Researcher: The target is 60S ribosomal protein L14 from Mesangiospermae, with this sequence: MRYVEIGRLALVNYGKEYGRLLVIVDVIDQNKALVDAPDMVRSQMNLKRLSLTDIKIDIKRVPKKRALIEAMETAEGWNYQAGACKTQKGE

The starting antibody Fv, numbered sequentially along each chain, is: VH: QVQLRESGPGLVKPSQTLSLTCTVSGDSISSSLQRWNWIRQRPGRGLEWIGYIDSEGDTSYNPSLRSRIAISLETAKNQLSLRLSSVSAADTAIYYCARAQPKLYRWNLVRFIAFWGQGTLVTVSS VL: DIQMTQSPSSLSASVGDRVTITCRASHNIGFRLNWYQQKPGKAPKLLIYAASILESGVPSRFSGSGSRTDFTLTISSLQPEDFAAYYCQQEFGDSRTFGQGTRLEIK

Predicted structure:
């Protein structure tokens, strides 16, 4: 099940940032979330612009950038270093 | 290793519906982040994308064919299907099913089409 | 809808030649451009993804460059096995479009 929650990975689903992978670091209200990724500035984004993935990482609310980067780099099913990704077991 | 195999009638009469099935082995058609494509190639011509379906059943279709296309999943059989209605001689082609490979590049998800079936020729003729 | 214009449509070259094939998108697609090779009677094979990243097992004489709207596939020293059709393909948004293809013939 794919819920809007802290640690949920999502993809930007249109616009010039189409296809960017990011994580929800806070839920602001029913329509907006605070999102971040290693190579972006943390910002608010309308949830309609996001397509949720099955992948959830274990982070606290509004983590420091270094902690976020470490969590995303070690997340199961993803390997950012080679531009590769893997599906998690039990997909 | 993912393997795809197209199947269906090799001959279809004009104005009828072309129906093809793609059987997937070595992976689940319900795997997340995957997109399952149909592509065709008319004799002596280039590749033409028909559409894709993702693991959630959401589709995207080539606008020039959209009114005639239906792509669906049959998850219990690990298959996807293509229906193309109201065919004519212009629809004679080799039809491929293919799976996109998801990869991260600069924290962007890309989905190049890495796994192709052998293709099946469909001829539209009276 | 994003249109992909590929040139030339056909090309003859000799073994050892440097070959360049171009692809132009009607819209800014960033790096979302893939190159495929198709030999006669076979399904296409991926060569390059994300405009410039060589797929595993593809010889290093193949390279890709470009961004936004203008893209180039280069074969630095043509080999006999490179006789094939070549296609660019955009993957921006939910649509996919192949270029019309370039048929490469070896003299």
């Amino acid at each position: 099940m794919r819920y809007v929650e802290i640690g949920r990975l999502a993809l930007v689903n249109y616009g010039k940032e189409y296809g960017r992978l990011l994580v929800i670091v806070d839920v602001i209200d029913q329509n907006k979330a605070l999102v971040d990724a290693p190579d972006m500035v943390r910002s608010q984004m309308n949830l309609k612009r996001l397509s949720l993935t099955d992948i959830k990482i274990d982070i606290k609310r509004v983590p420091k950038k270094r902690a976020l980067i470490e969590a995303m780099e070690t997340a199961e099913g993803w390997n950012y270093q080679a531009g590769a990704c893997k599906t998690q077991k039990g997909e | 290793q993912v393997q795809l195999r197209e199947s269906g009638p090799g001959l279809v009469k004009p104005s009828q519906t072309l129906s093809l099935t793609c059987t997937v082995s070595g992976d689940s058609i319900s795997s997340s982040l995957q997109r399952w494509n149909w592509i065709r190639q008319r004799p002596g011509r280039g590749l033409e994308w028909i559409g894709y379906i993702d693991s959630e059943g959401d589709t995207s279709y080539n606008p020039s064919l959209r009114s005639r296309i239906a792509i669906s999943l049959e998850t219990a059989k690990n298959q996807l299907s293509l229906r193309l209605s109201s065919v004519s001689a212009a629809d004679t082609a080799i039809y491929y099913c293919a799976r996109a490979q998801p990869k991260l590049y600069r924290w962007n998800l890309v989905r190049f089409i890495a796994f192709w079936g052998q293709g099946t020729l469909v001829t539209v003729s009276s | 809808d994003i249109q992909m214009t590929q040139s030339p449509s056909s090309l003859s070259a000799s073994v050892g030649d440097r070959v360049t094939i171009t692809c132009r998108a009607s819209h800014n697609i960033g790096f979302r451009l893939n190159w495929y090779q198709q030999k006669p009677g076979k399904a296409p094979k991926l060569l390059i993804y994300a405009a410039s990243i060589l797929e595993s097992g593809v010889p290093s004489r193949f390279s890709g460059s470009g961004s936004r709207t203008d893209f180039t596939l280069t074969i630095s020293s043509l080999q006999p096995e490179d006789f094939a059709a070549y296609y660019c393909q955009q993957e921006f948004g939910d649509s996919r479009t192949f270029g019309q293809g370039t048929r490469l013939e070896i003299k």

Modeller: All the structures and binding effects here come from prediction, not laboratory measurement.

Researcher: What is the expected binding outcome of heavy K103D?

Modeller: Probably much weaker binding. Heavy Lys103, in CDR-H3, has no lasting contact with the target, yet with aspartate the complex cannot be modelled reliably. Reversing the charge may disturb the loop, but no lost contact explains the result.

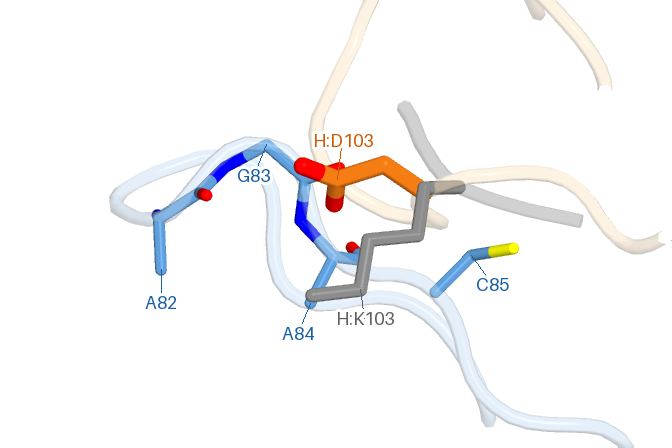
Heavy K103D, laid onto the earlier pose near target Ala82 to Cys85, with the old side chain gray, the new one orange and target residues blue. Throughout, dashed lines are the polar contacts of just the one model drawn; the text counts only contacts that most of the models share.

Researcher: Is the heavy L104Y/N108M variant predicted to bind more strongly?

Modeller: No, it appears to bind far more weakly, and its position is uncertain. In the starting CDR-H3, Leu104 rests against target Leu21 and Trp78, while Asn108 lies along target Gly19 and Arg20 and hydrogen bonds to the Arg20 backbone. Tyrosine adds bulk and methionine cannot donate that bond, so either could be responsible.

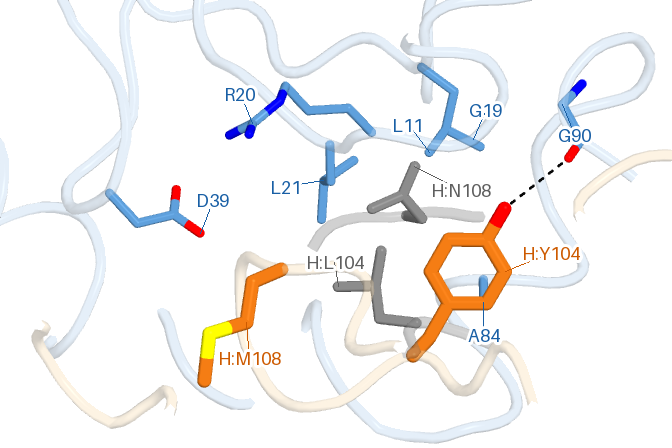
Heavy L104Y/N108M, with target residues including Gly19, Arg20 and Leu21.

Researcher: Is light G93N better, worse or the same for binding?

Modeller: Better, by prediction, so it becomes the working design. This CDR-L3 position hydrogen bonds through its backbone to target Tyr18 both before and after. The binder moves somewhat, and heavy Leu104 leaves target Trp78. No new contact accounts for the gain, though asparagine may steady the loop while tolerating the backbone angles that glycine allows.

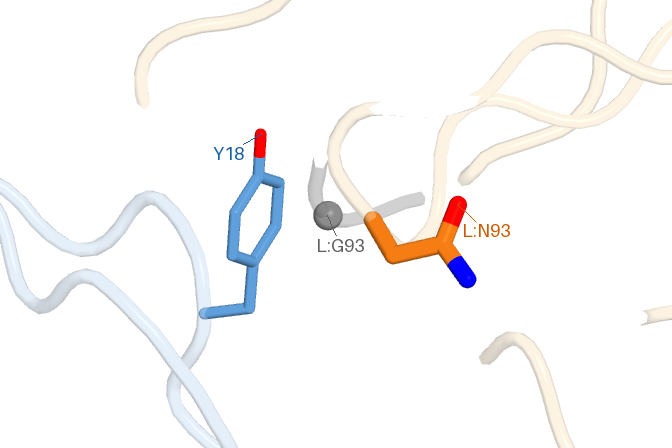
Light G93N beside target Tyr18.

Researcher: Does heavy S31T/R99N make the binder stick better?

Modeller: Yes, it improves predicted binding, and both substitutions join the working design. Neither position 31 in CDR-H1 nor position 99 at the base of CDR-H3 holds a contact with the target, before or after. An indirect effect on loop shape or charge is possible, but the contacts leave the gain unexplained and neither substitution can take the credit alone.

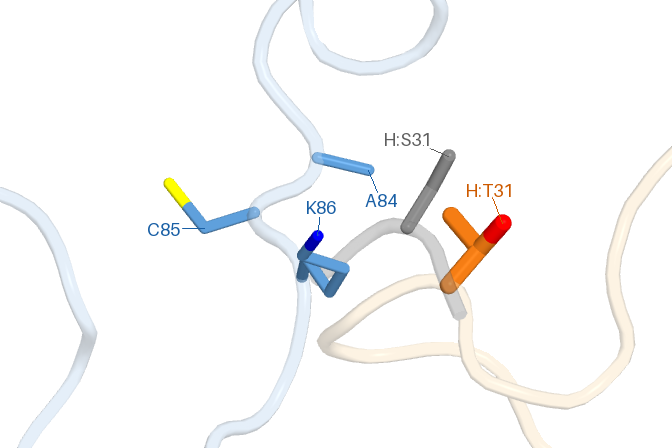
Heavy S31T near target Ala84, Cys85 and Lys86.

Researcher: Give me a call on heavy R106N/N108E: keep, cut or indifferent?

Modeller: Cut; predicted binding worsens sharply, with no dependable placement on the target. In CDR-H3, Arg106 only grazes target Asp39, while Asn108 bonds to the target Arg20 backbone. Glutamate cannot donate a hydrogen bond, and the pair makes the loop more negative near Asp39. Either effect could contribute.

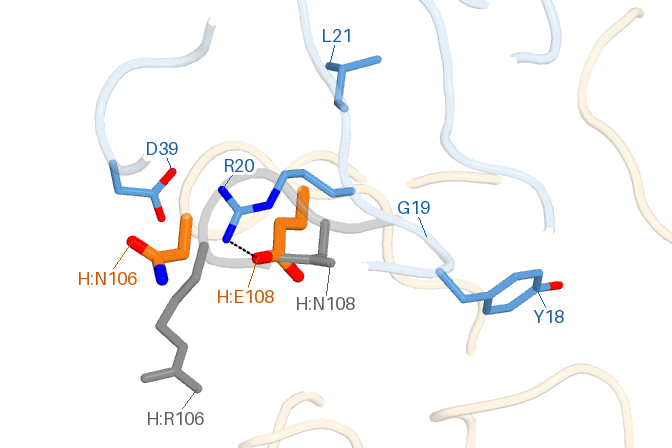
Heavy R106N/N108E, with target Tyr18 to Leu21 and Asp39.

Researcher: So if I introduce heavy R106S with light F92K, does binding go down?

Modeller: Yes, it is predicted to drop. Heavy Ser106 brushes target Asp39 much as arginine does. In CDR-L3, Phe92 lies against target Gly15 and Lys16, and lysine trades that packing for a hydrogen bond to the Lys16 backbone. Heavy Ser32 gains a bond to target Asp54, while heavy Leu104 loses target Tyr80. The new bonds may not repay the lost packing, though the substitutions cannot be judged separately.

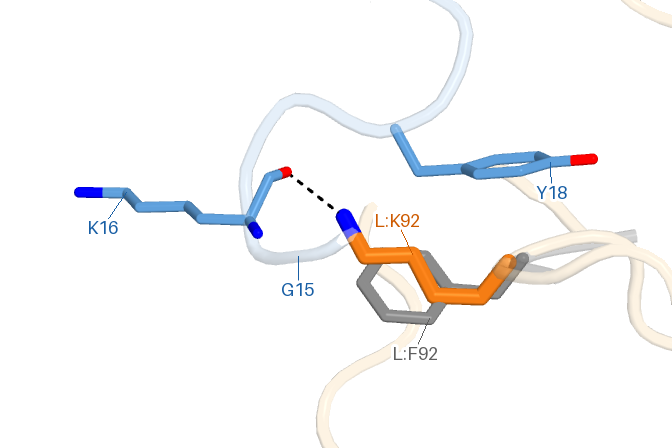
Light F92K with target Gly15, Lys16 and Tyr18.

Researcher: What should I expect from heavy L33G/W107F?

Modeller: Probably greatly diminished binding, in a different orientation. Trp107 in CDR-H3 pairs backbone to backbone with target Leu21 and nestles among Leu21, Pro38, Asp39, Met72, Glu73 and Glu76. Phenylalanine reaches target Leu9 but loses Asp39, Glu73 and the backbone bond, so the smaller ring may fit this site less well. In CDR-H1, Leu33 has no persistent contact, and glycine only skims target Gly15 and Tyr18, though it could also loosen the loop.

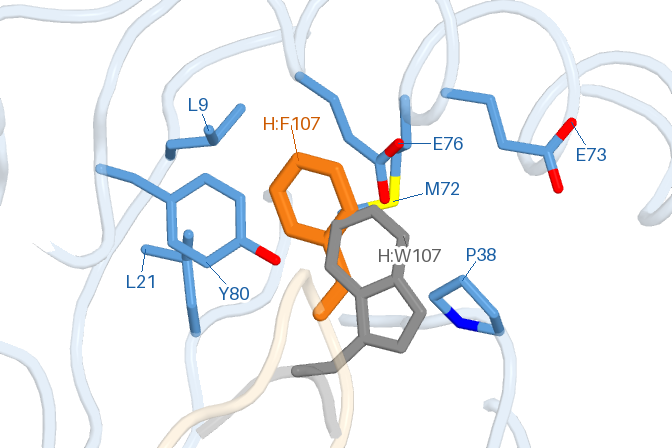
Heavy W107F among target residues including Leu9, Leu21, Pro38, Met72 and Glu76.

Researcher: Is the light N93Q variant predicted to bind more strongly?

Modeller: No, it appears to bind more weakly. Glutamine keeps the backbone bond to target Tyr18 and adds packing against Tyr14 and Tyr18. However, the binder slides: light Phe92 leaves target Lys16, and light Asp94 loses its hydrogen bond to Tyr18. Heavy Leu104 exchanges target Tyr80 for Trp78, which heavy Trp107 also reaches. The longer side chain seems to make its contacts at its neighbours' expense.

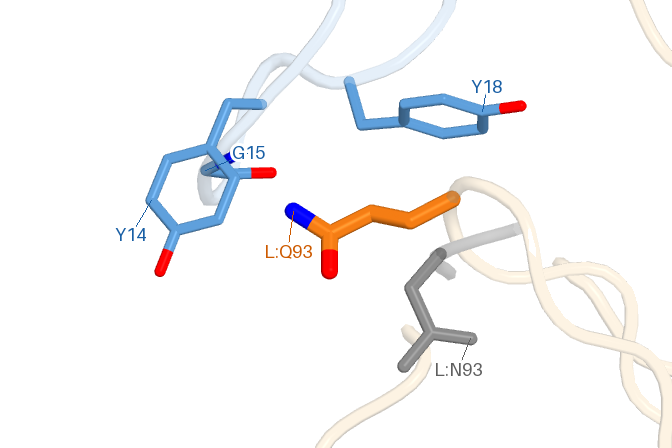
Light N93Q with target Tyr14, Gly15 and Tyr18.

Researcher: Is light E91L/N93T better, worse or the same as the working design?

Modeller: Much worse in the prediction, which finds no convincing arrangement. In the working CDR-L3, Glu91 is at the fringe of target Tyr18 and Asn93 bonds to it through the backbone. Branched threonine may distort the loop, or replacing glutamate with hydrophobic leucine may unsettle it.

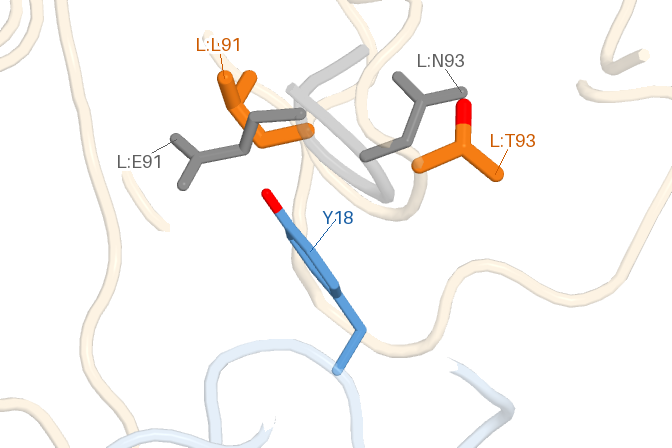
Light E91L/N93T around target Tyr18.

Researcher: Would heavy T31S/E56S make the binder hold the target better?

Modeller: Yes, modelled binding improves, and this is the new working design. Position 31 returns to serine, going from no stable contact to a light touch on target Gln88. In CDR-H2, Glu56 forms a salt bridge with target Arg2, which serine merely brushes. The binder repositions, perhaps more freely without that tether. The salt bridge is evidently dispensable here, but the contacts do not show which substitution helps.

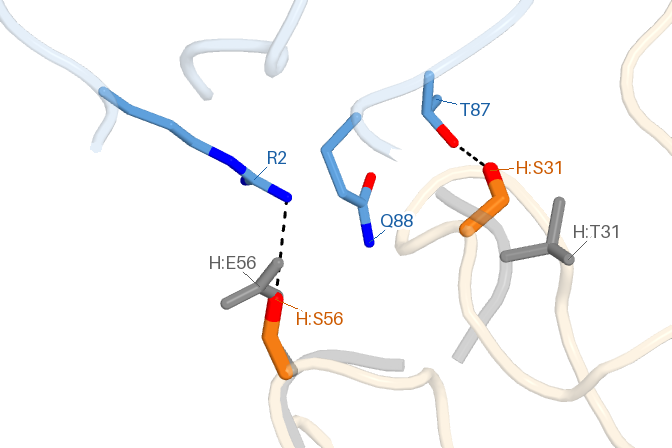
Heavy T31S/E56S near target Arg2, Thr87 and Gln88, with the old binder laid onto the new pose.

Researcher: Keep, cut or indifferent on heavy N108F with light N93Q?

Modeller: Cut; computed binding falls steeply. Heavy Phe108 retains target Gly19 and Arg20 and reaches Glu17, but gives up the hydrogen bond to the Arg20 backbone. Light Gln93 keeps its backbone bond to target Tyr18 and leans on that residue. As the binder moves, light Phe92 loses target Gly15 and Lys16, and light Asp94 loses its Tyr18 bond. Both loops appear to suffer.

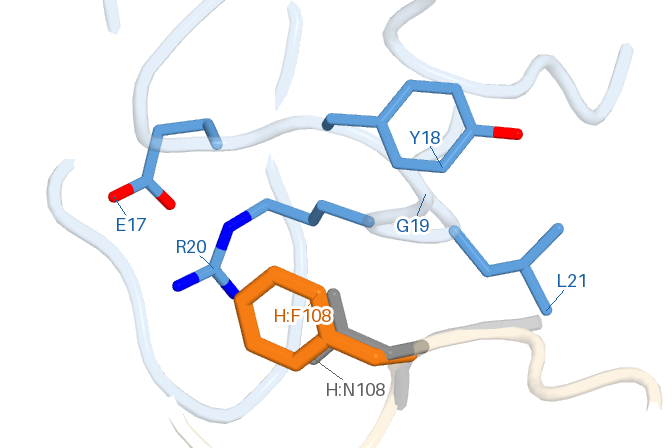
Heavy N108F along target Glu17 to Leu21.

Researcher: If I introduce heavy N108F alone, does binding go down?

Modeller: Yes, it is expected to drop, though less than with the pair. Again the ring covers target Glu17, Gly19 and Arg20 without the hydrogen bond. The binder adjusts, bringing heavy Pro102 against target Ala82 and light Asp94 against Tyr18. That extra packing does not compensate, which suggests that asparagine's compact amide suits this exposed stretch of target backbone.

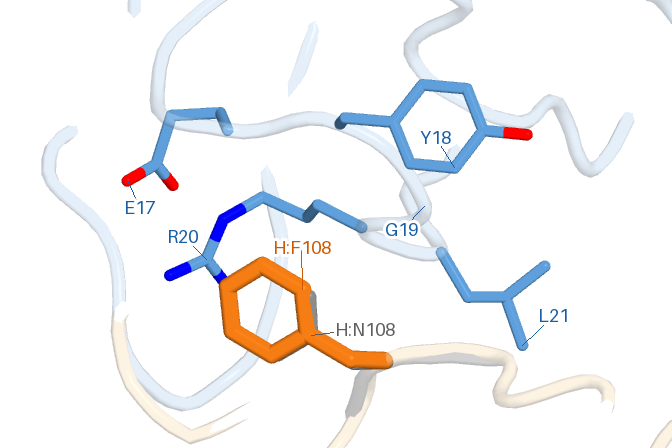
Heavy N108F as a single substitution, with target Glu17 to Leu21.

Researcher: What is the expected outcome of light N93K?

Modeller: Probably a large loss of binding. Lysine lies against target Gly15 and Tyr18, but the backbone bond to Tyr18 disappears. The binder is displaced, with light Arg32 in CDR-L1 no longer packing against Tyr18 and light Phe92 leaving Gly15. A long side chain seems to crowd this corner, and its positive charge may be unwelcome near target Lys16.

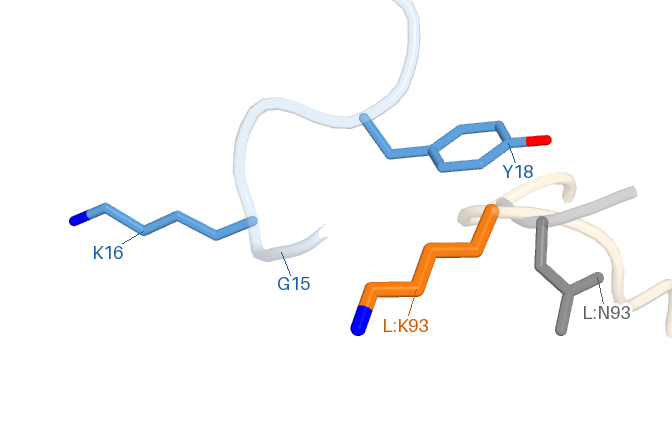
Light N93K with target Gly15, Lys16 and Tyr18.

Researcher: Is light N93Q alone predicted to strengthen binding in the current working design?

Modeller: No, it again appears weaker. Glutamine preserves the backbone bond and adds contact with target Tyr18, but the binder resettles. Light Phe92 moves from target Gly15 and Lys16 onto Tyr18, and light Asp94 loses its hydrogen bond. One extra methylene seems enough to upset the loop's fit. Both this and heavy N108F cost something alone, consistent with their larger combined loss.

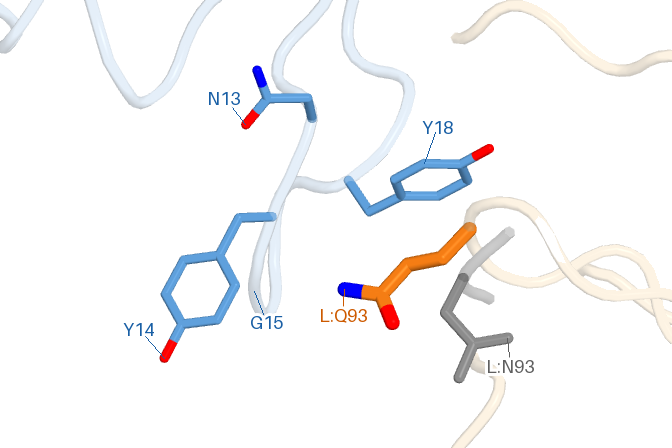
Light N93Q beside target Asn13, Tyr14, Gly15 and Tyr18.

Researcher: Is heavy L33T/K103V better, worse or the same?

Modeller: Far worse, as modelled. Heavy Leu33 now rests on target Thr53, a contact the shorter threonine does not hold. Heavy Lys103 skirts target Gly83 and Ala84, whereas valine just reaches Tyr80. The damage spreads as the binder moves: heavy Trp107 loses target Asp39, heavy Asn108 its bond to the Arg20 backbone, and light Phe92 its contact with Lys16. Either substitution might start that movement.

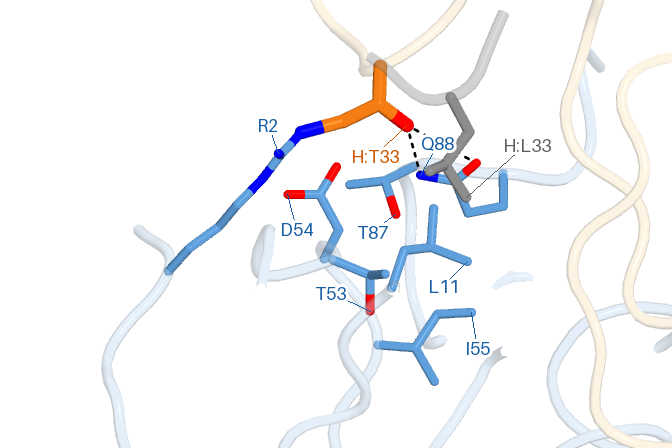
Heavy L33T, with target residues including Thr53, Asp54 and Ile55.

Researcher: Does heavy K103F/L104Y make the binder stick better?

Modeller: No, predicted binding is much worse, and no trustworthy complex emerges. Heavy Lys103 only borders target Gly83 and Ala84, while heavy Leu104 sits against target Leu21. Adjacent aromatic rings may be too bulky for this part of CDR-H3. Every variant that changes either position fares badly, although Tyr104 never appears alone.

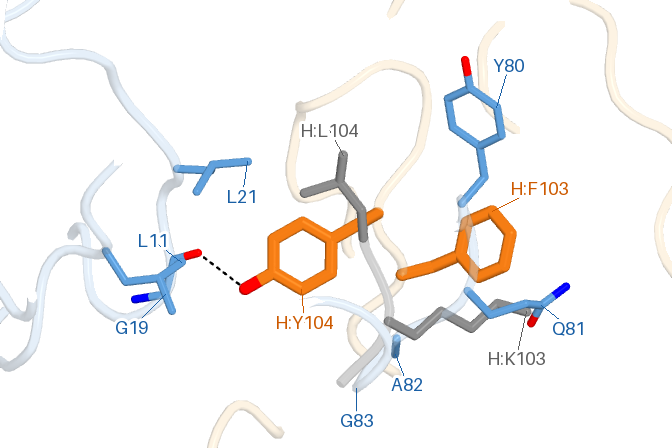
Heavy K103F/L104Y, with target residues including Leu21 and Tyr80 to Gly83.

Researcher: What is your call on heavy W107R with light R96V?

Modeller: Cut; expected binding worsens greatly, and the binder has no well-defined place. Heavy Trp107 pairs with the target Leu21 backbone and contacts Pro38, Asp39, Met72 and Glu73. Arginine might seem suited to those acidic residues, but it lacks the broad ring that covers proline and methionine. Light Arg96 in CDR-L3 is only in marginal contact with target Tyr18, though valine there may also contribute.

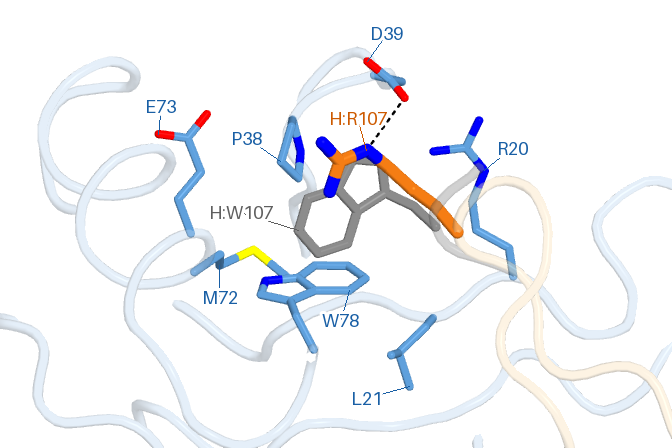
Heavy W107R, with target residues including Leu21, Pro38, Asp39, Met72 and Glu73.

Researcher: Which design is best overall?

Modeller: The working design, carrying heavy E56S/R99N and light G93N, with heavy position 31 back at serine. It is predicted to bind far better than the start, with a confidently modelled interface. Its sequence is: VH: QVQLRESGPGLVKPSQTLSLTCTVSGDSISSSLQRWNWIRQRPGRGLEWIGYIDSSGDTSYNPSLRSRIAISLETAKNQLSLRLSSVSAADTAIYYCANAQPKLYRWNLVRFIAFWGQGTLVTVSS VL: DIQMTQSPSSLSASVGDRVTITCRASHNIGFRLNWYQQKPGKAPKLLIYAASILESGVPSRFSGSGSRTDFTLTISSLQPEDFAAYYCQQEFNDSRTFGQGTRLEIK

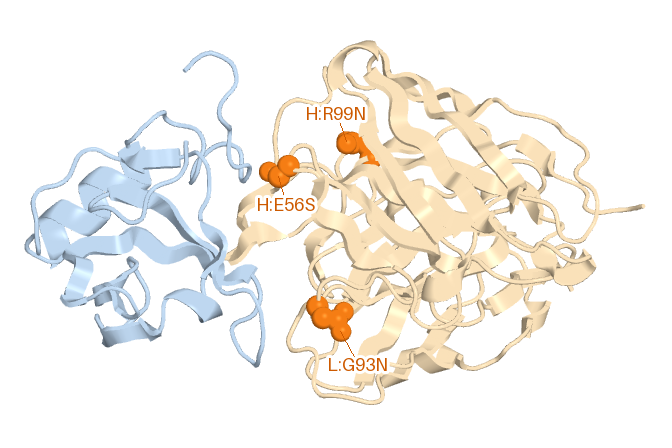
The final complex, with the target pale blue, the binder pale orange and side chains that differ from the start as orange spheres.

Researcher: What does this target want from a binder?

Modeller: The predictions favor a CDR-H3 that follows the target backbone from Gly19 to Leu21. Heavy Trp107 and Leu109 make the backbone pairings, and the short amide of Asn108 bonds to the Arg20 backbone. Around these, they favor tryptophan's broad ring against target Pro38 and Met72, and leucines at heavy 104, 109 and 33 against target Leu21, Leu11 and Thr53.

Target Tyr18 is the other focus, receiving hydrogen bonds from heavy Arg35 and light Arg32, Asn93 and Asp94. Asparagine is the preferred residue tried at light 93, with aromatic Phe92 alongside covering target Gly15 and Lys16. Target Arg2 needs no salt bridge from heavy 56, and takes a hydrogen bond from heavy Ser32 in the final design.

The predictions argue against longer side chains at light 93, phenylalanine at heavy 108 and aspartate at heavy 103. Replacing heavy Leu33, Leu104, Arg106 or Trp107, or light Phe92, also looks risky, though that evidence comes only from paired substitutions. Here, added contacts tend not to pay when they disturb the hydrogen bonds already holding the loops to the target.